Mutating a minibinder against an IS21-like transposase domain

The surface this binder covers is a patch of helices and loops where nonpolar side chains lie among arginines and lysines. It belongs to a Cyanophyceae protein annotated as containing an IS21-like transposase C-terminal domain. The 68-residue binder presents a sheet of strands and an acidic tail. All structures and effects on binding here are computed, not measured.

Target sequence: MDYHIEVERHYYSVPYWYARRQVSVKVSEQLVEVFYEHQRIAAHPRSQVPHRHSTLADHMPPEHWAYKSQSKDKFLAWAAQTGPQTRRQVEAIFASKPYEEQAFRTLKGLQSLSTRYGQGRLEEACKRANALSMVGYRRLKAILKHHFDDIPVLVELPEPQPIDHDNVRGAAYYH

Starting binder: DDDDDDVDIRITLSRDEDGILLILSIYFRDSDGDSLRLKFQFVSPGSRRPRLIAIDFLDDDDDDDYDQ

Predicted structure:
Amino acid sequence: MDYHIEVERHYYSVPYWYARRQVSVKVSEQLVEVFYEHQRIAAHPRSQVPHRHSTLADHMPPEHWAYKSQSKDKFLAWAAQTGPQTRRQVEAIFASKPYEEQAFRTLKGLQSLSTRYGQGRLEEACKRANALSMVGYRRLKAILKHHFDDIPVLVELPEPQPIDHDNVRGAAYYH
Amino acid sequence: DDDDDDVDIRITLSRDEDGILLILSIYFRDSDGDSLRLKFQFVSPGSRRPRLIAIDFLDDDDDDDYDQ
Repeated sequence: MDYHIEVERHYYSVPYWYARRQVSVKVSEQLVEVFYEHQRIAAHPRSQVPHRHSTLADHMPPEHWAYKSQSKDKFLAWAAQTGPQTRRQVEAIFASKPYEEQAFRTLKGLQSLSTRYGQGRLEEACKRANALSMVGYRRLKAILKHHFDDIPVLVELPEPQPIDHDNVRGAAYYH
Repeated sequence: DDDDDDVDIRITLSRDEDGILLILSIYFRDSDGDSLRLKFQFVSPGSRRPRLIAIDFLDDDDDDDYDQ
């Protein structure tokens, strides 16, 4: 992408009309700031994640807006076909990233889980993940792989009384 | 499901942050090398079955990218 600069192996957007212009970069503990002719033209949270992009929508050429919007809509439509819990997970994944493009790889992982384990199991896994405030591919994969979506969920009971009980060691007791 | 191959399972009991509710924790390492902890909470002294409240990855896991 032309409208990005690279700092510490991470790519940060600038408004696209500054592409190929000579810019100055200021890196602080928490910010990456970009200047053109002594005027700040971009500011981003500093990222330590190499080989990734921090792209603001306002910096994109208009033709890129159409592509990005179509990709997000495709993931949301796909999730809705699977179920409401899966859609909730997809929305949570988008919300967990400062830039929506950073979610696409995670969401392709969810599609792979749907293919491998089936839509029904993915929806139940998402239901469990949502209930436990777990978000993302690695967490959903673990639920599916270990059949945590099959673990009986006990009915919530009245407020318990305190029980004082220390560590108990057991081998494979929960087969 | 065969725990005798290379599974290291550890089970502990503890209390929640308020010291009120009993927490059952089951630790194991899966075949992908992930270290996992299941937390179950007993919601009353007479409860026969605890409620699953957490599934935790104990390894460094800030990477959530799909690897193909």

Each mutant is made from, and compared with, the reference, meaning the best design so far. Residue numbers up to 68 are the binder's and higher ones the target's, unless stated otherwise.

1. How would lysine in place of Ile11 and valine in place of Pro50 change the interaction with the target? Result: They are predicted to strengthen it, and this mutant becomes the reference. Pro50, on strand 4, has no steady contact, whereas Val50 forms a backbone hydrogen bond with the target's Val155 and packs against Val155 and Leu157. Valine has the backbone NH that proline lacks, which plausibly helps the strands pair. The binder shifts, bringing Leu24 and Phe42 against Leu157 and Arg48 into a salt bridge with Glu156. Position 11, on strand 1, only grazes the target either way.

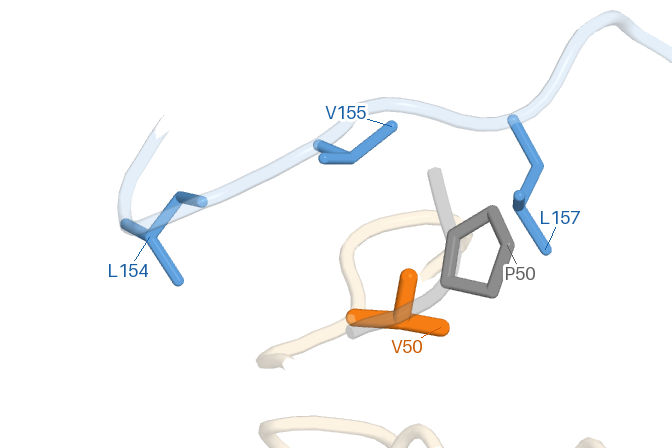
Valine in place of Pro50 beside the target's Leu154, Val155 and Leu157, with the old side chain gray, the new one orange and target residues blue. Here and below, any dashes link polar atoms that lie close in one sampled model; the text counts only contacts that most of the models share.

2. What is the binding outcome of isoleucine in place of Asp6 and threonine in place of Arg49? Result: Predicted binding is about unchanged, so the reference stays. Loop position 6 makes no lasting contact in either form. On strand 4, Thr49 rests on the target's Leu154, where arginine lay against Glu156. Arg48 trades its Glu156 salt bridge for a hydrogen bond to the Pro158 backbone, apparently an even exchange.

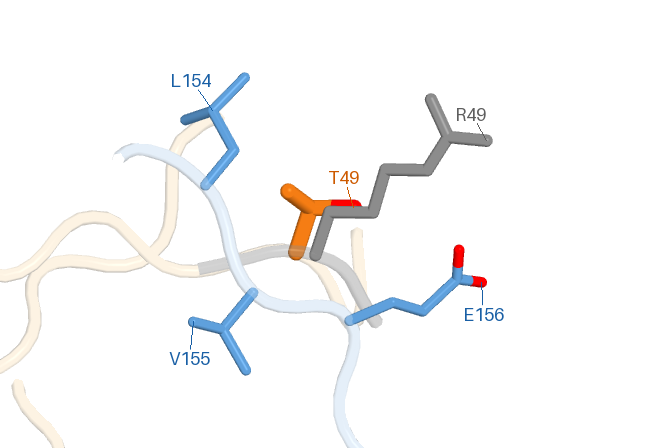
Threonine in place of Arg49, with the target's Leu154, Val155 and Glu156.

3. Is the mutant with glutamate in place of Leu24, tyrosine in place of Arg48 and serine in place of Asp64 a stronger binder than the reference? Result: No, it is predicted to be far weaker, and is dropped. It cannot be placed reliably on the target. In the reference, Leu24 on strand 2 touches Leu157, loop residue Arg48 pairs with Glu156 and Glu159, and Asp64 in the tail hydrogen-bonds to Thr106 and the backbone of Tyr137 and Arg138. Charging a nonpolar contact or removing those partners could each contribute.

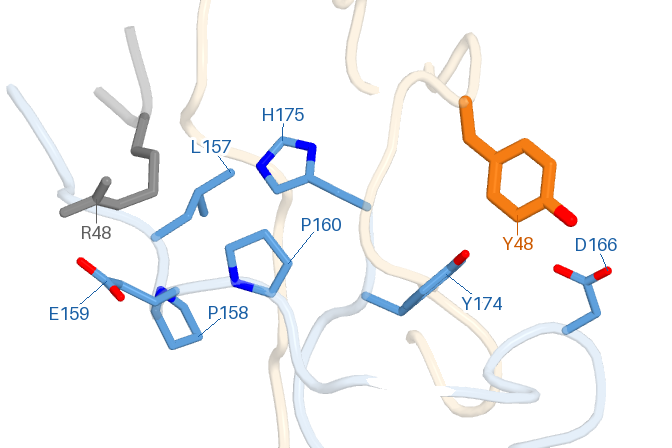
Tyrosine in place of Arg48, laid onto the reference pose near the target's Leu157, Pro158, Glu159 and Pro160.

4. True or false: the mutant with methionine in place of Leu13 and phenylalanine in place of Asp32 binds less tightly than the reference. Result: True, as modelled, and it is set aside. On strand 1, Met13 loses leucine's contact with the target's Tyr173. Loop residue Phe32 leans on Lys145, where aspartate formed a salt bridge. The contacts do not settle which mutation is responsible.

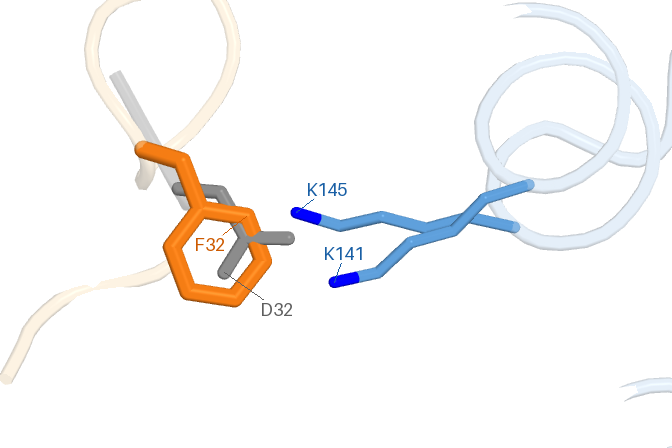
Phenylalanine in place of Asp32, with the target's Lys141 and Lys145.

5. How would alanine in place of Ile9, isoleucine in place of Lys11 and methionine in place of Leu24 change the interaction? Result: They likely would not change predicted binding, and none is kept. Position 9 on strand 1 stays clear of the target, position 11 loses only a glancing touch, and Met24 preserves the nonpolar contact with Leu157. Undoing Lys11 at no evident cost suggests that Val50 supplied the first mutant's gain.

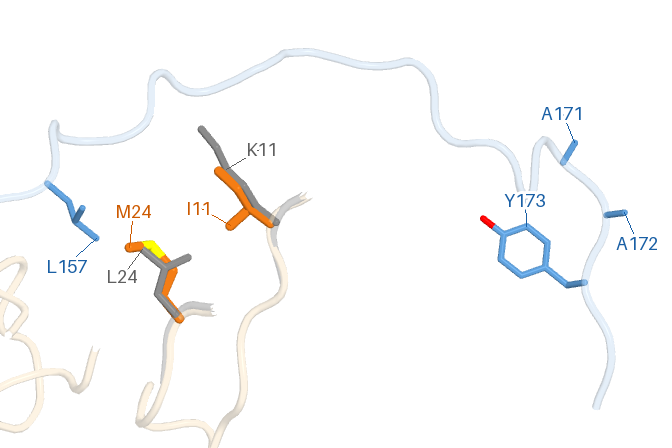
Isoleucine in place of Lys11 and methionine in place of Leu24, with the target's Leu157, Ala171, Ala172 and Tyr173.

6. What happens to binding with aspartate in place of Phe57 and valine in place of Asp64? Result: Predicted binding is impaired, and the reference stands. On strand 4, Asp57 gains a salt bridge with the target's Arg138 but gives up phenylalanine's packing on Arg138, Arg139 and Ala142. Val64 loses aspartate's hydrogen bonds and merely brushes Arg105. The binder moves, and Ser31, Asp59 and Tyr66 lose polar contacts too. The new charge pair evidently does not compensate.

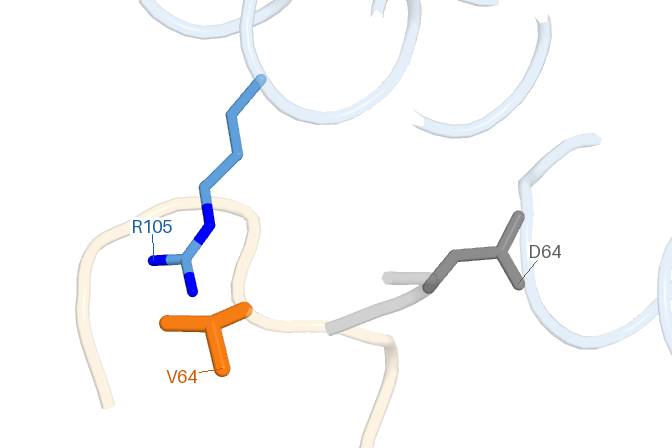
Valine in place of Asp64 near the target's Arg105, with the old binder laid onto the new pose.

7. Do tyrosine in place of Phe42 and valine in place of Asp64 make a stronger binder? Result: No, the prediction is weaker, and both are discarded. Tyr42 on strand 3 meets the target's Leu157 as phenylalanine does. Val64 again loses the hydrogen bonds, only skimming Tyr137 and Arg138, and Leu52 leaves Leu132. Valine's side chain cannot accept hydrogen bonds, making it the likelier cause, though it is never tested alone.

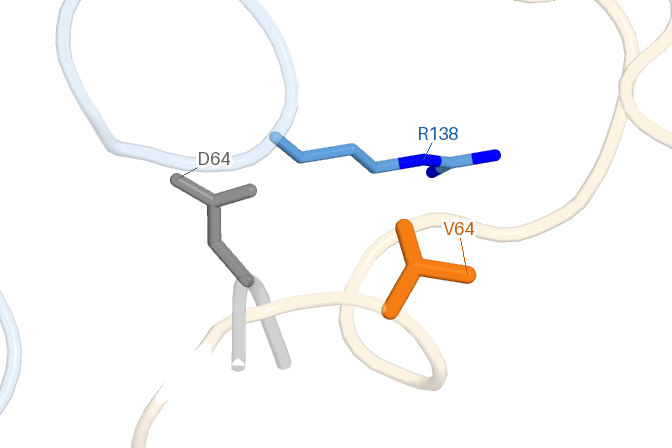
Valine in place of Asp64 near the target's Arg138, with the old binder laid onto the new pose.

8. True or false: valine in place of Ser31 and leucine in place of Asp65 loosen binding. Result: True, according to the prediction, so neither is kept. Loop residue Val31 lacks the hydroxyl that bonded to the target's Lys145. In the tail, Leu65 gives up a salt bridge with Arg105 and hardly reaches Tyr137 and Arg138, while neighboring Asp64 lets go of Tyr137. Several polar contacts vanish together, so the cause is uncertain.

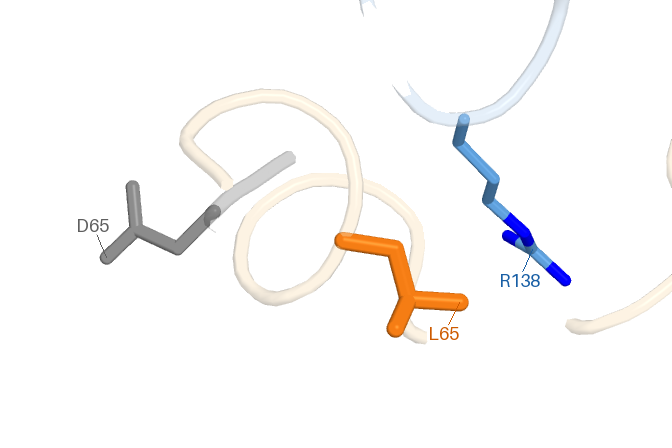
Leucine in place of Asp65 near the target's Arg138, with the old binder laid onto the new pose.

9. How would leucine in place of Asp30 and tryptophan in place of Ile55 change the interaction? Result: They are expected to weaken it greatly, and are rejected. On strand 2, Leu30 packs on the target's His146 and Phe148 but forfeits aspartate's salt bridge with Lys145 and hydrogen bond to His146. On strand 4, Trp55 keeps Met134 and Phe148, leaves Leu132, and spreads onto Arg139, Ala142 and Ile143. Leu38 loses Phe148, hinting that the large ring disturbs nearby packing, although the lost polar bonds could matter as much.

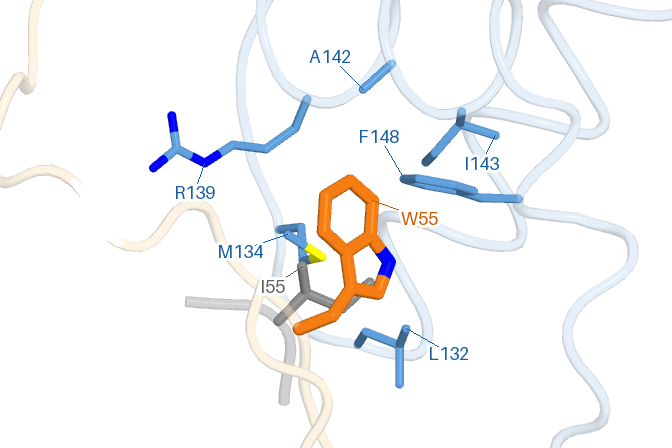
Tryptophan in place of Ile55 among the target's Leu132, Met134, Arg139, Ala142, Ile143 and Phe148.

10. What is the binding outcome of alanine in place of Ile9 and threonine in place of Arg49? Result: Binding is computed to be about the same, and the reference is retained. Position 9 remains out of contact. Thr49 again takes up the target's Leu154 instead of Glu156, while Arg48 swaps its Glu156 salt bridge for contacts with Pro158 and Pro160. Either side chain seems acceptable at position 49.

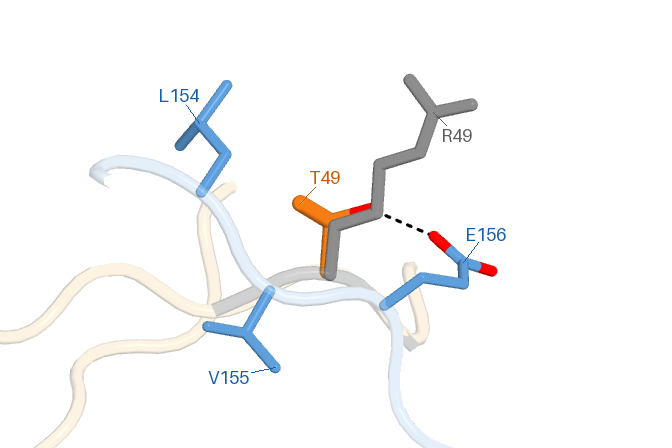
Threonine in place of Arg49 alongside the target's Leu154, Val155 and Glu156.

11. Is the mutant with arginine in place of Leu21, glutamate in place of Leu38 and phenylalanine in place of Asp64 a stronger binder? Result: No, it is predicted to be much weaker, and is dropped. No dependable binding position emerges. Loop residue Leu21 has no steady contact to lose, but Leu38 on strand 3 normally lies against the target's Phe148, a poor partner for a charge. Phenylalanine also removes the Asp64 carboxylate. Either change, or disturbed folding, could be involved.

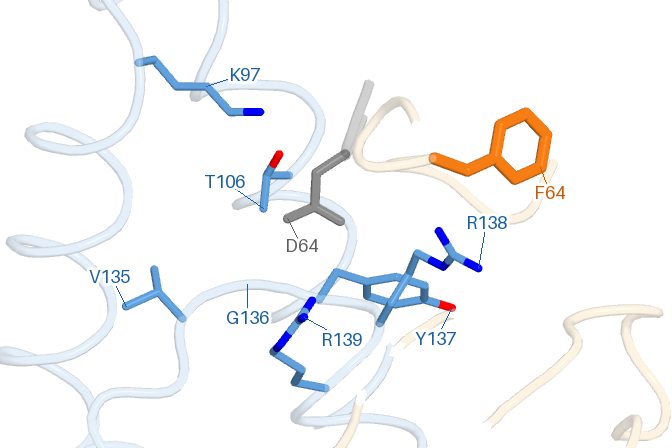
Phenylalanine in place of Asp64, with the target's Thr106, Gly136, Tyr137, Arg138 and Arg139.

12. True or false: tryptophan in place of Ser31, tyrosine in place of Ile55 and tyrosine in place of Asp65 make binding less tight. Result: True, as computed, so the reference stays. Trp31 lies on the target's Lys145 and His146 without serine's hydrogen bond. Tyr55 exchanges Leu132 for Ile143, and Tyr65 trades the Arg105 salt bridge for packing on Tyr137. The binder shifts and Asp59 loses Arg138. Both aromatics tried at position 55 abandon Leu132, suggesting that isoleucine fits better.

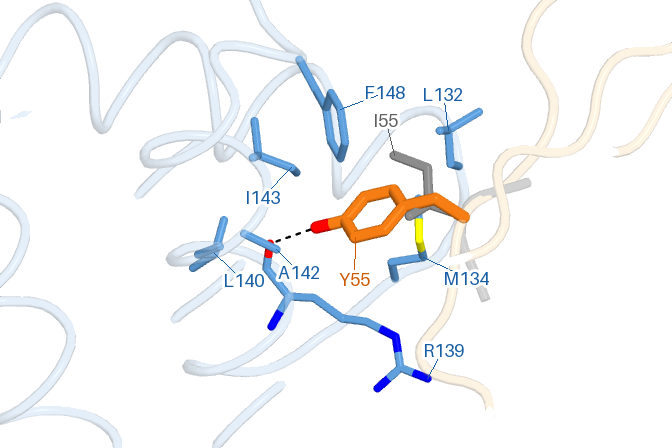
Tyrosine in place of Ile55, with the target's Leu132, Met134, Ile143 and Phe148.

13. How would isoleucine in place of Lys11, valine in place of Ile53 and methionine in place of Asp65 change the interaction? Result: Predicted binding likely would not change, and none is kept. Position 11 loses its faint contact, and position 53 on strand 4 still just grazes the target's Leu132. Met65 packs on Arg105 without the salt bridge, which therefore seems dispensable. Asp64 leaves Gly136 and Tyr137 but pairs with Arg139, so the tail appears able to find alternative partners.

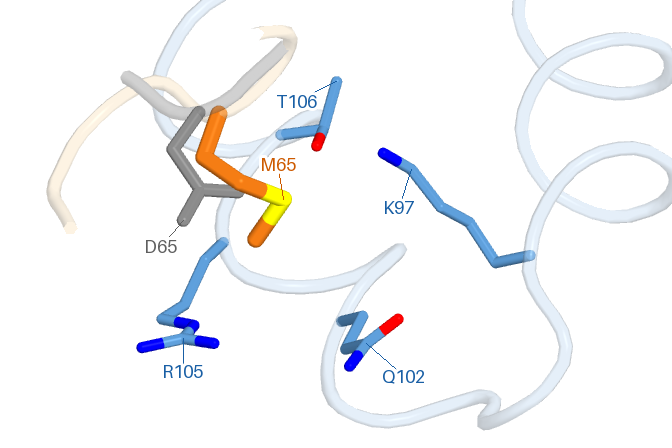
Methionine in place of Asp65, with the target's Lys97, Gln102, Arg105 and Thr106.

14. What happens to binding with glutamine in place of Asp34, threonine in place of Arg49 and leucine in place of Phe57? Result: Predicted binding improves, and all three enter the reference. On strand 3, Gln34 hydrogen-bonds to the target's Arg138 instead of forming a salt bridge. Leu57 keeps Arg138 but releases Arg139 and Ala142. Thr49 moves to Leu154, Arg48 rearranges much as before, Leu36 gains His146, and Asp59 loses Arg138. Since Thr49 featured in two neutral mutants, positions 34 and 57 are likelier contributors, but the contacts offer no clear explanation.

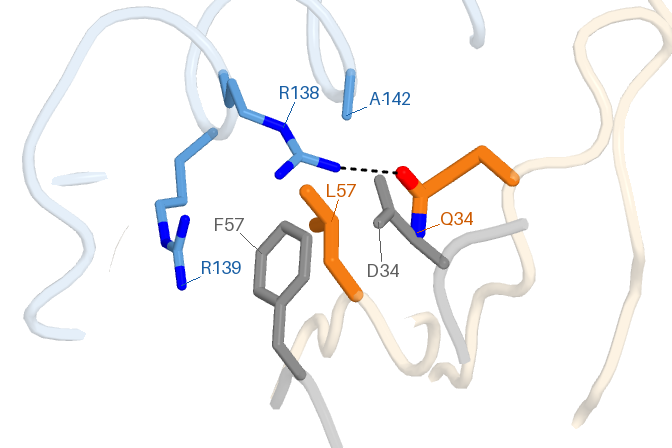
Leucine in place of Phe57 and glutamine in place of Asp34, with the target's Arg138, Arg139 and Ala142.

15. Do asparagine in place of Asp3, alanine in place of Asp4 and alanine in place of Asp32 give a stronger binder? Result: No, it is predicted to be equivalent, and is not adopted. Positions 3 and 4, in the opening loop, stay off the target. Ala32 loses the Lys145 salt bridge and scarcely touches that residue. The fourth mutant's decline may thus reflect phenylalanine's bulk or Met13 more than the missing charge.

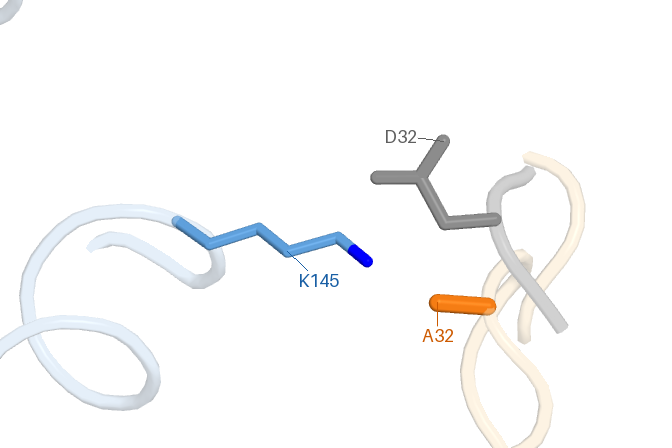
Alanine in place of Asp32, with the target's Lys145.

16. True or false: arginine in place of Lys11 and asparagine in place of Asp63 make binding less tight. Result: False; modelled binding is roughly equal, and the reference stays. Lys11 has no steady contact in this reference, and Arg11 only brushes the target's Ala172, Tyr173 and Tyr174. In the tail, Asn63 loses a salt bridge with Arg139 and grazes Arg138, while Asp65 gains contact with Arg105. This charge pair, too, seems expendable.

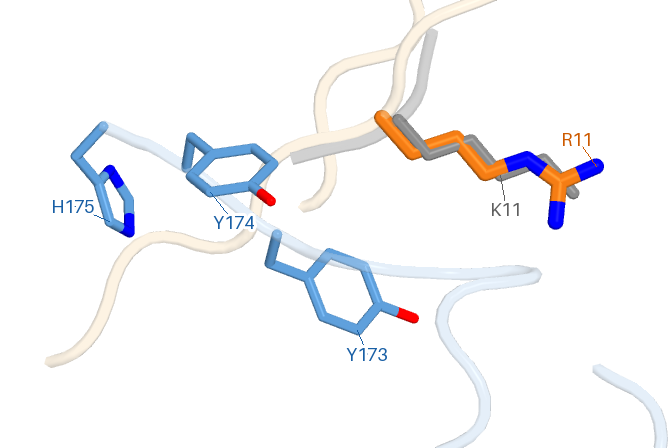
Arginine in place of Lys11, with the target's Tyr173, Tyr174 and His175.

17. How would isoleucine in place of Asp6, leucine in place of Phe28 and tyrosine in place of Leu36 change the interaction? Result: They are predicted to strengthen it, and all are kept. On strand 3, Leu36 touched only the target's His146, whereas Tyr36 packs on Ala142, His146 and Phe148 and hydrogen-bonds to His146. On strand 2, Leu28 keeps Phe148 but releases His146, perhaps making room for the tyrosine. Ile6, previously out of contact when tried, now also meets His146. No mutation can be credited alone.

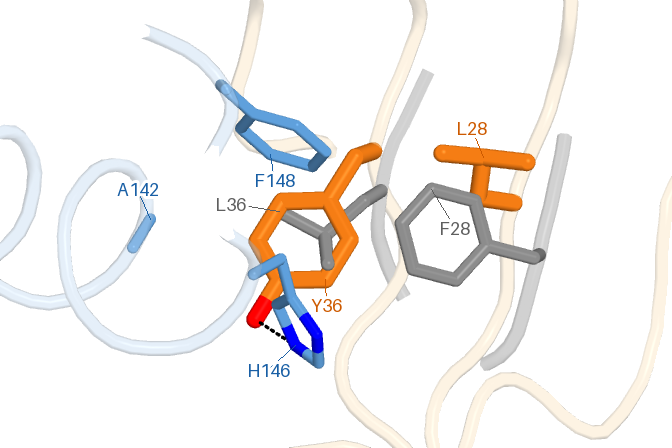
Tyrosine in place of Leu36 and leucine in place of Phe28, with the target's Ala142, His146 and Phe148.

That mutant is the best overall, with a confidently modelled interface and far better predicted binding than the start. It carries Ile6, Lys11, Leu28, Gln34, Tyr36, Thr49, Val50 and Leu57.

Final binder: DDDDDIVDIRKTLSRDEDGILLILSIYLRDSDGQSYRLKFQFVSPGSRTVRLIAIDLLDDDDDDDYDQ

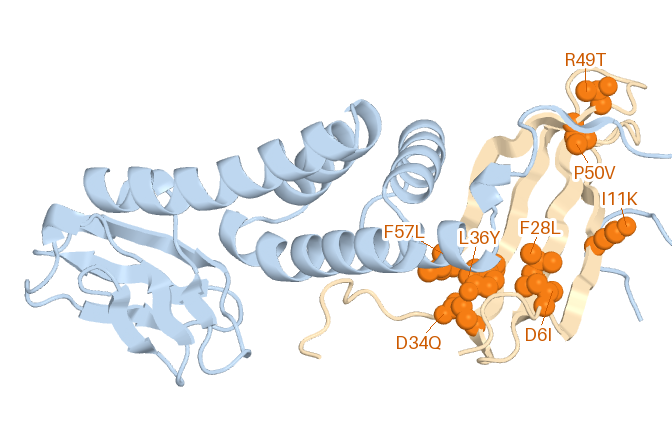
The final complex, with the target pale blue, the binder pale orange and side chains that differ from the start as orange spheres.

What does this target want from a binder? The predictions favor a strand that pairs with its Val153 to Leu157 stretch, through the backbones of the binder's Arg48, Val50 and Leu52. Valine is preferred to proline at position 50, with nonpolar residues at 24 and 42 covering the target's Leu157.

On the helical patch, they favor aliphatic side chains at binder positions 28, 38, 52, 55 and 57, against the target's Leu132, Met134, Ala142 and Phe148. The target's His146 is well served by Tyr36 and Asp30, which both hydrogen-bond to it, with Ile6 alongside. Gln34 and an acidic tail suit the basic rim, although the salt bridges from positions 32, 63 and 65 each appear dispensable.

The predictions disfavor charges at nonpolar positions 24, 38 and 57, aromatics at 55, hydrophobic replacements at 30 and 31, and loss of Asp64, even though it has no steady contact in the final model. Each warning comes from mutants with several mutations, so the individual blame remains an inference.